Interviewer: What surface of the target does this binder cover?

Designer: A patch made mostly of loops, with a little strand, on a DUF3592 domain-containing protein from Gammaproteobacteria. It mixes hydrophobic side chains, charged groups and exposed backbone. The binder is an antibody Fv.

Interviewer: Here is the target sequence: MLAIIFSSDAFAGYNANFDGKVKRVITYTYSTQILIEVENQPTSHPECTVFGLMVIDPDTPDNIRQLVLTRLMTAYATGEVVTIGYDNKGSCVNGRMKVFRVG

And here is the starting antibody: VH: QVQLVQSGAEVKKPGASVKVSCRASGYNFFKYFISWVRQAPGQGLEWMGWIDPPTGETDYSQKLQGRVTMTTDTSTNTVYMELRTLQSDDTAVYYCARLVVEDPKSSGGLSMDVWGQGTTVTVSS VL: DVVMTQSPLSLPVTLGQPASISCRSSQSLVNRNGNNHVNWFQQGPGQSPRRLIYKGSNRDSGVPDRFSGSGSGTDFTLKISRVEAEDVGVYYCMQHKTRYGTFGGGTKVEIK

Folding the sequences together gives this model.
């Protein structure tokens, strides 16, 4: 058990996955949030209440948020099926389920 | 000052539709959802659904799914609620309200902090 | 849908005396952080609803401190420590912790 095996999976805050194609990627000029729509995204959640779009947390560090956006744009442009990681017990931002993993 | 101003009273026949407007001012229209709530004469409040103005995303109560459509005009900061196939039991005061998440980092719980003045819709033959 | 049950339906009260309104939900409204996601609204005669309390116990801006919300899980209470004439109206509890928001049936407060 190396320090790498203590990786972000136990500390990433996500515990569930689904697969789908990215249908929308939305950015704003007045907020650092990124909203996405993905096939097969959950429509129920014990804590979150808004199920149309999922969110990349606006407080994600800028360099990481840019990497995630790039990954999403590539998946969107190619029609690739990606795996989305999320927390099926919590982790809402403005009522939406937070995305922890793309790809 | 946050304000929601609604269109005037409507009288309709059964089977018609009605479209009520709600114009927002005093805040960033793109940062908050708008919810609709109605109240039949002498009755309580009934949640109808909400719309997210920048994305057009909506969610409707199961009772009204299929009869209600909410839309926006972002050039005028206005939300519309259309209710089709009206019946006499749709007679009510219709309110719009600004929908907020009061604990945005820890939960998805929603609330309504600012309400419009209400629009009376009367459905009679 | 989450059912919100209010009692009493009618609450005649003497000016200056306390009033208490009960609301029970058909499922827990507490989140993982312990916050109770119940809202309270006041509707004066002929007026739009006004938010009084959010997240169980937080008074909205401009709401007098004679109003307080309490409770946990499925049982919630709105209290008015000293009823004033302007407090006449109907009070509603409401949840929107789940996808579909639901209101209680209302409690009419009137001066006897």
């Amino acid at each position: 058990m190396l320090a790498i095996i203590f990786s972000s999976d136990a500390f990433a805050g996500y515990n569930a996955n689904f697969d789908g194609k990215v249908k929308r990627v939305i950015t704003y000029t007045y907020s650092t949030q990124i909203l996405i729509e993905v096939e097969n995204q959950p429509t129920s959640h014990p804590e979150c209440t808004v199920f149309g779009l999922m969110v990349i947390d606006p407080d994600t560090p800028d360099n990481i948020r840019q990497l995630v956006l790039t990954r999403l744009m590539t998946a969107y442009a190619t029609g690739e099926v990606v795996t989305i990681g999320y927390d099926n017990k919590g982790s809402c931002v403005n009522g939406r389920m937070k995305v922890f993993r793309v790809g | 000052q946050v304000q929601l101003v609604q269109s005037g009273a409507e009288v309709k026949k059964p089977g018609a539709s009605v479209k009520v407007s709600c114009r927002a001012s005093g805040y960033n229209f793109f940062k908050y959802f708008i919810s609709w709530v109605r109240q039949a004469p002498g009755q309580g409040l009934e949640w109808m659904g909400w719309i997210d103005p920048p994305t057009g995303e909506t969610d409707y109560s199961q009772k009204l799914q299929g009869r209600v459509t909410m839309t926006t005009d972002t050039s005028t900061n206005t939300v519309y609620m259309e209710l089709r196939t009206l019946q006499s039991d749709d007679t009510a005061v219709y309110y719009c309200a600004r929908l907020v998440v009061e604990d945005p980092k820890s939960s998805g719980g929603l609330s309504m902090d600012v309400w419009g003045q209400g629009t009376t819709v009367t459905v009679s033959s | 849908d989450v059912v919100m049950t209010q009692s009493p339906l009618s609450l005649p009260v003497t000016l200056g005396q306390p009033a208490s309104i009960s609301c029970r939900s058909s499922q827990s409204l507490v989140n993982r952080n312990g916050n109770n996601h119940v809202n309270w609204f006041q509707q004066g005669p002929g007026q739009s609803p006004r938010r009084l309390i959010y997240k169980g116990s937080n008074r909205d801006s401009g709401v007098p401190d004679r109003f307080s919300g309490s409770g946990s899980g499925t049982d919630f209470t709105l209290k008015i420590s000293r009823v004033e004439a302007e407090d006449v109206g109907v009070y509603y509890c409401m949840q929107h912790k789940t996808r579909y928001g639901t209101f209680g049936g209302g409690t009419k407060v009137e001066i006897k």

How should I read the results?

Designer: Every structure and outcome comes from a computational prediction, and none is confirmed by experiment. Numbering runs sequentially along each chain and follows no antibody scheme. Each trial is compared with the running best, initially the starting antibody.

Interviewer: What happens with heavy-chain lysine 105 to histidine together with heavy-chain glycine 108 to leucine?

Designer: The pair is predicted to be very harmful. Both sit in CDR-H3. Beforehand, heavy-chain Lys105 only grazes target Asp59 and Cys92, while the backbone of heavy-chain Gly108 hydrogen-bonds to target Glu47 and Thr49. Afterwards, the antibody cannot be placed reliably. Leucine may crowd that close backbone approach, but this trial cannot separate the mutations.

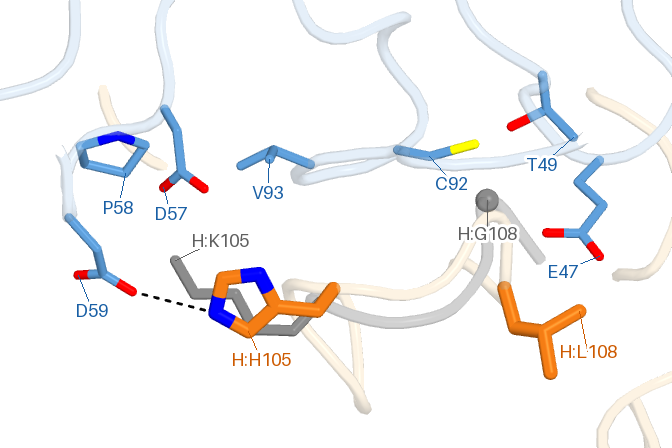
Heavy-chain glycine 108 to leucine and lysine 105 to histidine, with old side chains gray, new ones orange, and target residues including Glu47, Thr49, Asp59 and Cys92 blue. Each close-up shows one of several predicted models, with close polar atoms joined by dashes; the text goes by what most predictions agree on, which may be fewer bonds.

Interviewer: What about heavy-chain tyrosine 32 to histidine?

Designer: It is predicted to be helpful and joins the running best. Neither side chain at this CDR-H1 position keeps a consistent contact with the target. Elsewhere, the backbone of light-chain Lys97 gains a hydrogen bond to target Thr49. The effect may be indirect, and the local contacts do not explain it.

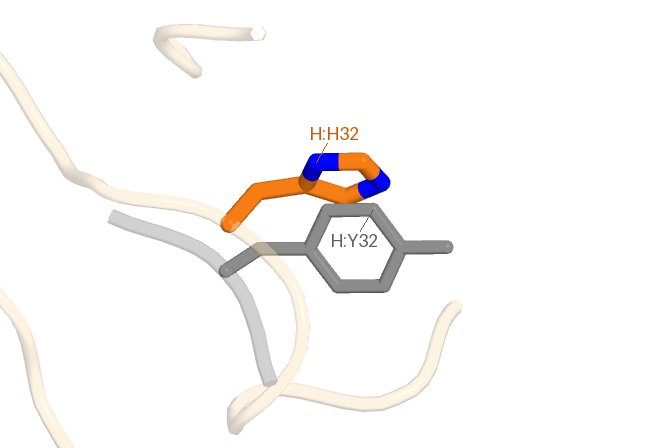
Heavy-chain tyrosine 32 to histidine, with no target residue near enough to draw.

Interviewer: How does heavy-chain serine 107 to leucine fare?

Designer: This mutation is predicted to be strongly harmful. The CDR-H3 serine hydrogen-bonds to both the backbone and side chain of target Glu47, whereas leucine, lacking a hydroxyl, merely rests against it. The backbone bonds from heavy-chain Gly108 to target Glu47 and from light-chain Lys97 to target Thr49 also disappear. A new salt bridge between light-chain Arg32 and target Glu47 apparently cannot compensate.

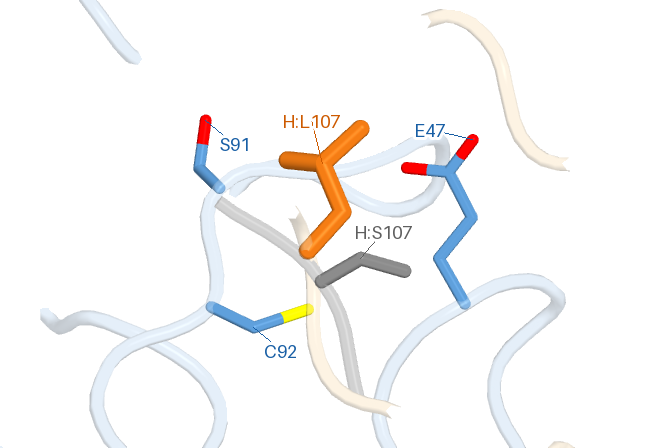
Heavy-chain serine 107 to leucine, beside target Glu47, Ser91 and Cys92.

Interviewer: And light-chain asparagine 31 to aspartate?

Designer: That is predicted to be harmless, leaving things about level, and it is not kept. Either residue at this CDR-L1 position just brushes target Glu47. Heavy-chain Phe30 gains contact with target Tyr30, and heavy-chain Lys105 forms a salt bridge with target Asp59. Light-chain Lys97 loses its bond to target Thr49, so that loss need not mean a setback.

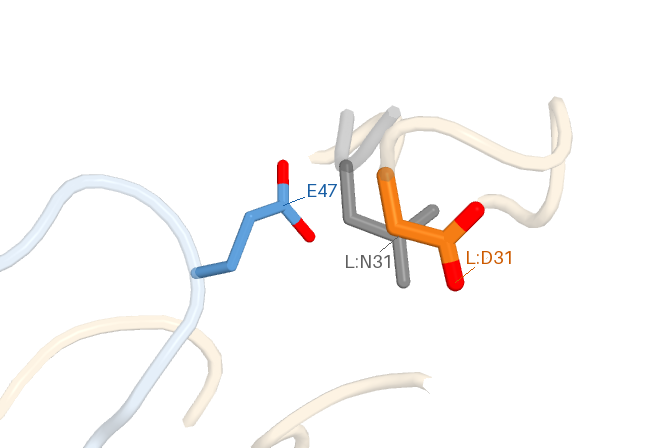
Light-chain asparagine 31 to aspartate, near target Glu47.

Interviewer: What does light-chain arginine 99 to lysine do?

Designer: It is predicted to be very harmful, despite preserving the charge. Both residues lie against target Phe51 from CDR-L3, and the shifts elsewhere match those of the harmless aspartate trial. Arginine's flat guanidinium group may suit the aromatic ring better than lysine's amine, though the contacts alone do not account for the drop.

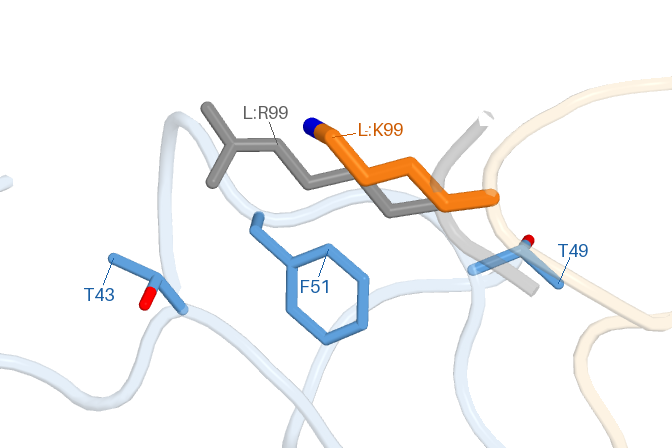
Light-chain arginine 99 to lysine, with target Thr43, Thr49 and Phe51.

Interviewer: What about heavy-chain phenylalanine 33 to leucine?

Designer: Leucine here is predicted to be harmful. This CDR-H1 residue still meets target Val50, but the smaller side chain probably covers it less well than the ring. Light-chain Arg32 gains a salt bridge with target Asp87, while light-chain Lys97 lets go of target Thr49.

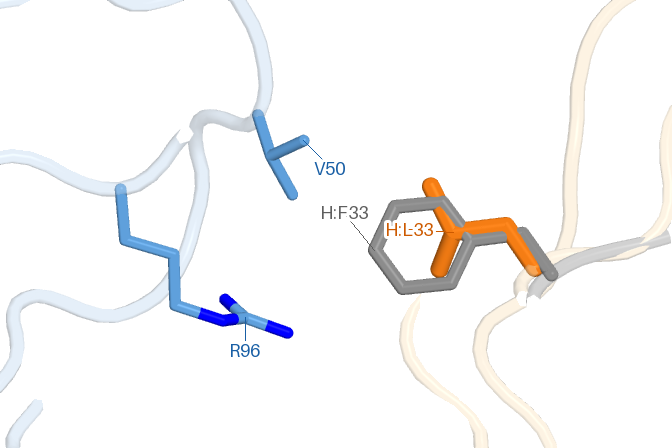
Heavy-chain phenylalanine 33 to leucine, beside target Val50 and Arg96.

Interviewer: Suppose heavy-chain phenylalanine 33 to leucine comes with heavy-chain valine 101 to tyrosine?

Designer: The combination is also predicted to be harmful. In CDR-H3, the valine rests on target Asn94. Tyrosine keeps that contact, hydrogen-bonds to the same residue's backbone and reaches target Gly95. Heavy-chain Lys105 also pairs with target Asp59. However, the new leucine hardly reaches target Val50, and heavy-chain Leu110 and light-chain Lys97 lose their contacts with target Thr49. The additions seem unable to offset the looser packing.

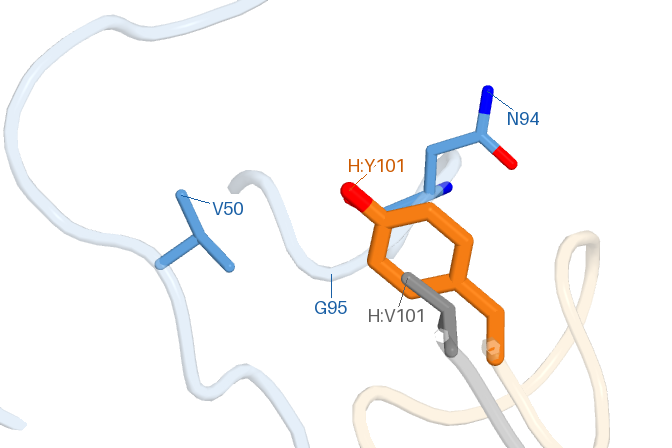
Heavy-chain valine 101 to tyrosine, with target Val50, Asn94 and Gly95.

Interviewer: How does heavy-chain glycine 108 to serine turn out?

Designer: It is predicted to be severely harmful. In the running best, the glycine bonds backbone to backbone with target Glu47. Serine's backbone bonds to target Thr49 instead, and light-chain Lys97 loses its own bond there. Glycine needs little room and allows unusual backbone angles, either of which could matter for reaching target Glu47.

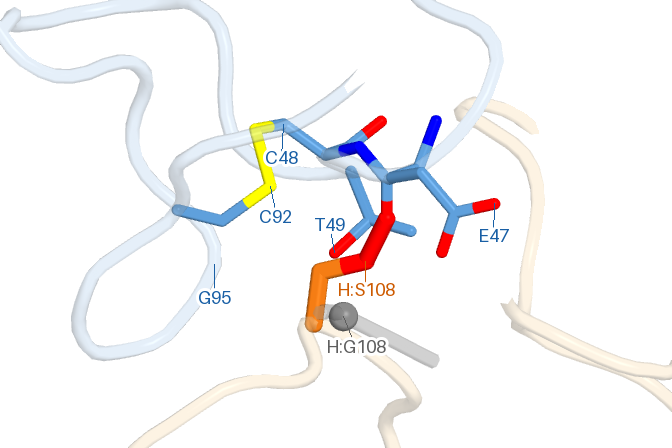
Heavy-chain glycine 108 to serine, with target residues including Glu47, Cys48 and Thr49.

Interviewer: And heavy-chain glycine 108 to lysine?

Designer: This too is predicted to be very harmful. Where glycine offers a backbone bond to target Glu47, the lysine variant yields no dependable binding arrangement. Together with serine and leucine, it suggests that this spot has little tolerance for a side chain.

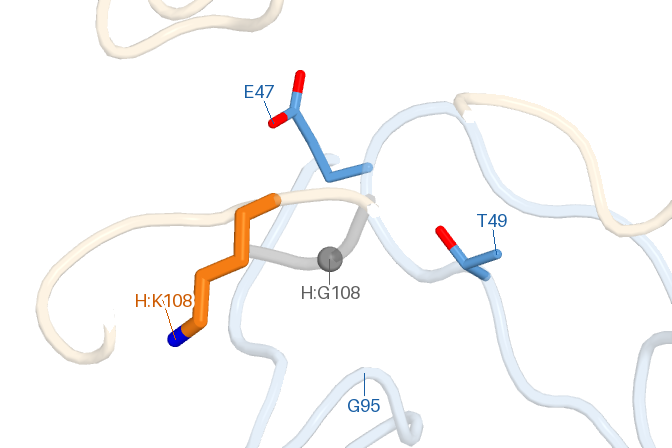
Heavy-chain glycine 108 to lysine, laid onto the earlier design's pose beside target Glu47, Thr49 and Gly95.

Interviewer: What comes of heavy-chain proline 104 to threonine?

Designer: The mutation is predicted to be harmful. Both residues make the same backbone hydrogen bond with target Asn94, so the direct contact offers no explanation, although light-chain Lys97 again loses target Thr49. Proline's ring restricts the backbone and may help hold CDR-H3 in shape.

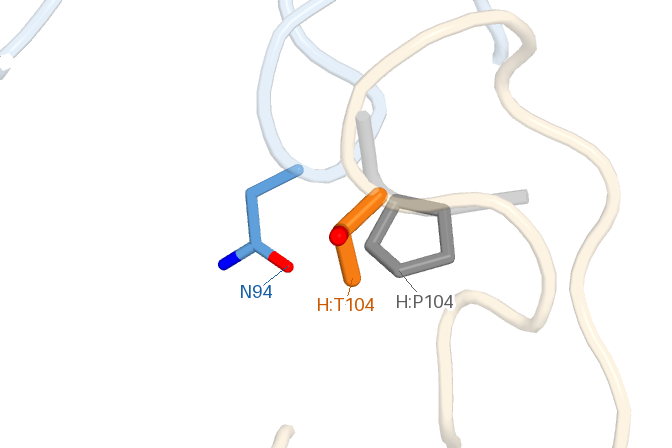
Heavy-chain proline 104 to threonine, beside target Asn94.

Interviewer: What about heavy-chain glutamate 57 to threonine?

Designer: That is predicted to be harmful. This CDR-H2 glutamate lies against target Gly52 and Leu53, hydrogen-bonds to their backbone and forms a salt bridge with target Arg96. Threonine, shorter and uncharged, keeps only the packing against target Leu53. Heavy-chain Lys105 gains its bridge to target Asp59, while the light-chain Lys97 bond to target Thr49 goes.

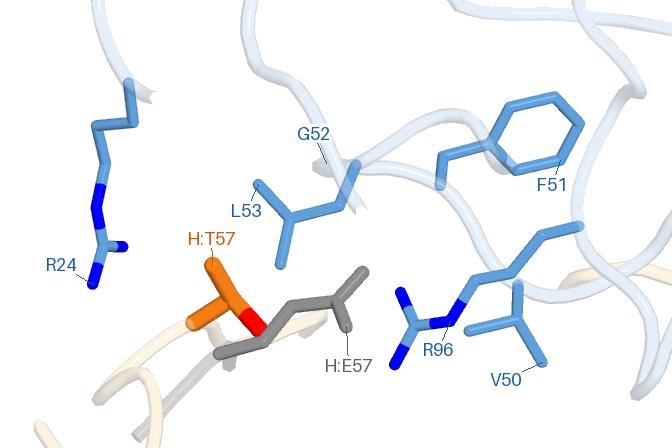
Heavy-chain glutamate 57 to threonine, with target residues including Gly52, Leu53 and Arg96.

Interviewer: And heavy-chain glutamate 57 to serine?

Designer: Serine is likewise predicted to be harmful. The glutamate's hydrogen bonds and salt bridge vanish, leaving a faint touch on target Leu53. The shifts elsewhere match the threonine trial, plus contact between heavy-chain Phe30 and target Tyr30. Both results suggest that this site favors glutamate's reach and negative charge.

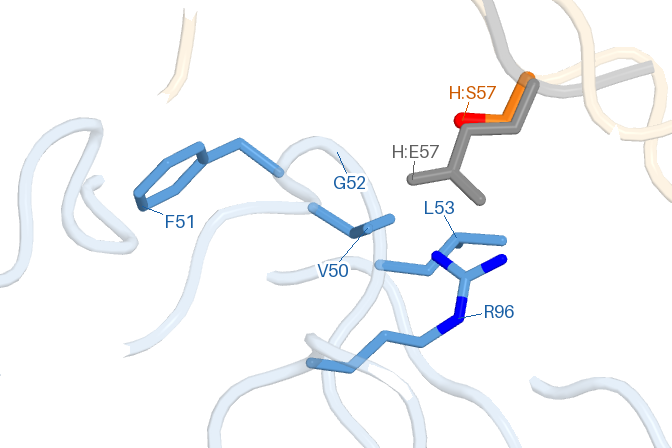
Heavy-chain glutamate 57 to serine, with target residues including Gly52, Leu53 and Arg96.

Interviewer: What happens with heavy-chain aspartate 52 to valine plus heavy-chain leucine 110 to proline?

Designer: Together they are predicted to be very harmful. The CDR-H2 aspartate forms a salt bridge with target Arg96, and the CDR-H3 leucine covers target Thr49 and Val50. The variant has no trustworthy placement. Valine removes a charge and proline could distort the loop, so either or both may be responsible.

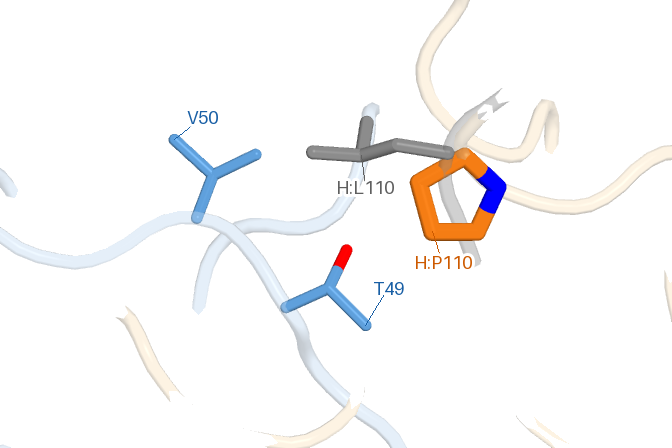
Heavy-chain leucine 110 to proline, with target Thr49 and Val50.

Interviewer: What about heavy-chain leucine 110 to asparagine alone?

Designer: It is predicted to be strongly harmful. With the leucine that covers target Thr49 and Val50 replaced, the antibody's position becomes uncertain. Asparagine is similar in size but polar, which suggests that hydrophobic character matters here.

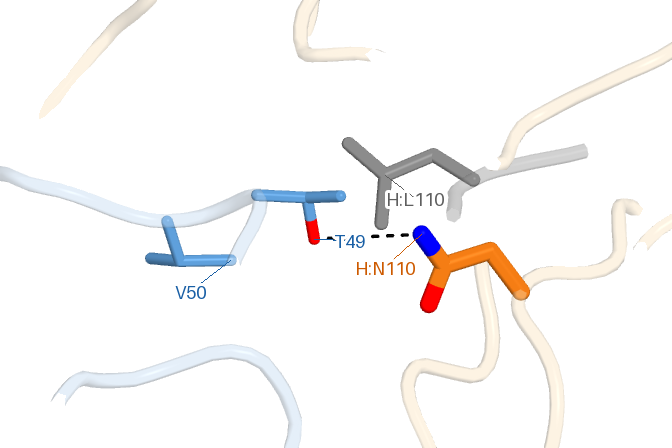
Heavy-chain leucine 110 to asparagine, with target Thr49 and Val50.

Interviewer: How do heavy-chain phenylalanine 33 to aspartate and light-chain asparagine 31 to glutamate fare together?

Designer: This pair is predicted to be very harmful. The phenylalanine sits against target Val50 and the asparagine skims target Glu47, but no reliable complex emerges once they change. A charge beside valine is probably costly, and the new glutamate might repel target Glu47. Their shares cannot be separated.

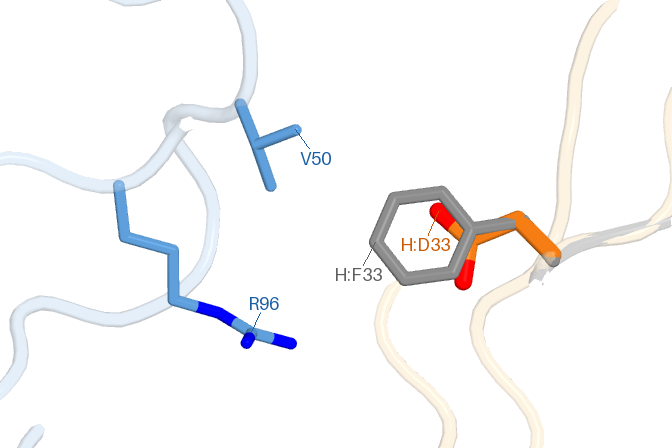
Heavy-chain phenylalanine 33 to aspartate, laid onto the earlier design's pose beside target Val50 and Arg96.

Interviewer: And heavy-chain threonine 55 to serine with light-chain asparagine 31 to serine?

Designer: The pair is predicted to be helpful, and both enter the running best. In CDR-H2, the threonine leans on target Leu53, whereas heavy-chain Ser55 makes a backbone hydrogen bond to target Arg24. Light-chain Ser31 still only brushes target Glu47. Heavy-chain Phe30 meets target Tyr30, heavy-chain Lys105 bridges to target Asp59, and light-chain Lys97 loses target Thr49, but those shifts also accompany harmful mutations. The smaller side chain may let CDR-H2 settle better, though neither serine can be credited alone.

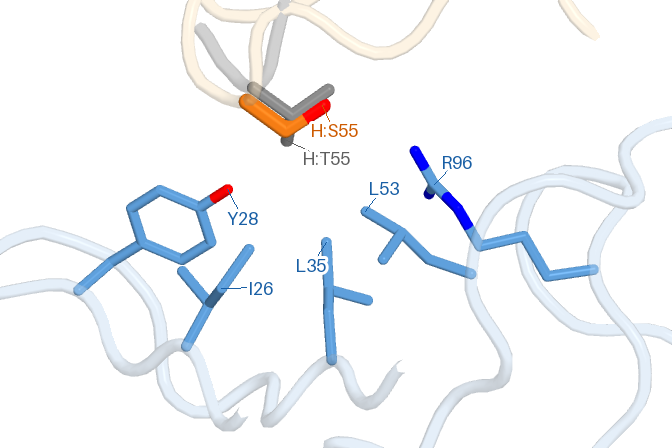
Heavy-chain threonine 55 to serine, with target residues including Ile26, Tyr28 and Leu53.

Interviewer: What does heavy-chain proline 54 to glutamate do?

Designer: It is predicted to be helpful and is carried forward. The CDR-H2 proline touches target Tyr28. Glutamate keeps that contact, extends along target Tyr30 and hydrogen-bonds to target Tyr30 and Gln33, while heavy-chain Phe30 gives up its contact with that tyrosine. A longer side chain with a polar tip seems to reach partners that proline cannot.

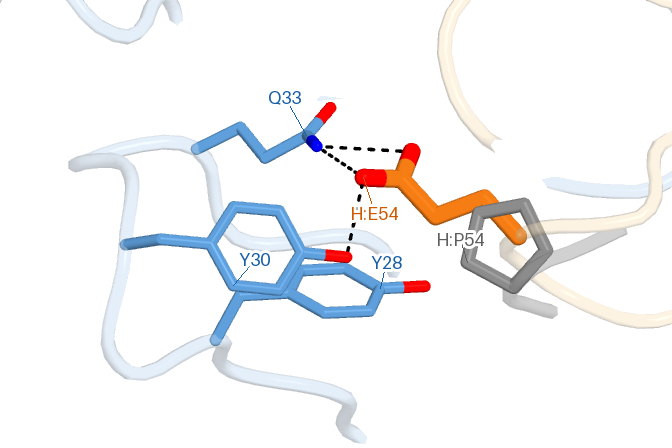
Heavy-chain proline 54 to glutamate, with target Tyr28, Tyr30 and Gln33.

Interviewer: Which design comes out best overall?

Designer: The one carrying heavy-chain His32, Glu54 and Ser55 with light-chain Ser31. It is predicted to be far better than the start, with a confidently modelled interface. Its sequence is: VH: QVQLVQSGAEVKKPGASVKVSCRASGYNFFKHFISWVRQAPGQGLEWMGWIDPESGETDYSQKLQGRVTMTTDTSTNTVYMELRTLQSDDTAVYYCARLVVEDPKSSGGLSMDVWGQGTTVTVSS VL: DVVMTQSPLSLPVTLGQPASISCRSSQSLVSRNGNNHVNWFQQGPGQSPRRLIYKGSNRDSGVPDRFSGSGSGTDFTLKISRVEAEDVGVYYCMQHKTRYGTFGGGTKVEIK

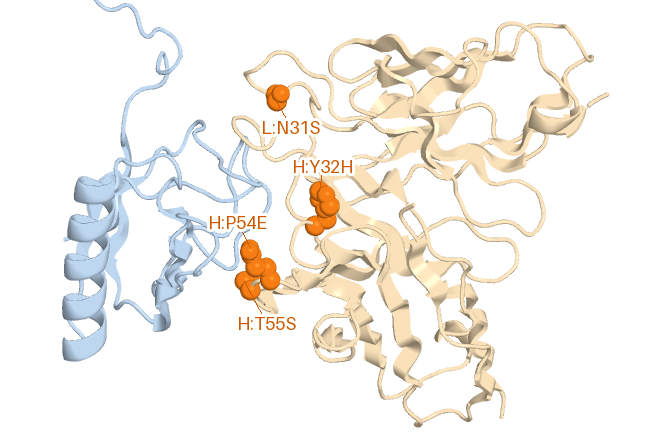
The whole final complex, with the target pale blue, the binder pale orange and side chains that differ from the start as orange spheres.

Interviewer: So what does this target want from a binder?

Designer: The predictions favor hydrophobic cover over target Thr49 and Val50, supplied by heavy-chain Phe33 and Leu110 alongside the untested heavy-chain Trp50. Beside target Glu47, they favor the hydroxyl of heavy-chain Ser107 and the bare backbone of heavy-chain Gly108. They also prefer light-chain Arg99 against target Phe51 and heavy-chain Pro104 beside target Asn94.

In CDR-H2, they favor acidic side chains: heavy-chain Glu57 for target Arg96 and the nearby backbone, and heavy-chain Glu54 for target Tyr30 and Gln33. Heavy-chain Asp52 also pairs with target Arg96, though its contribution is not isolated. Heavy-chain His32 is favored without direct contact, and heavy-chain Ser55 and light-chain Ser31 are favored as a pair.

The predictions argue against adding a side chain at heavy-chain 108, putting polar groups on the hydrophobic patch, or trading heavy-chain Glu57 for something short and neutral. Even a conservative swap, such as lysine at light-chain 99, can keep a contact and still make the predicted interface much worse.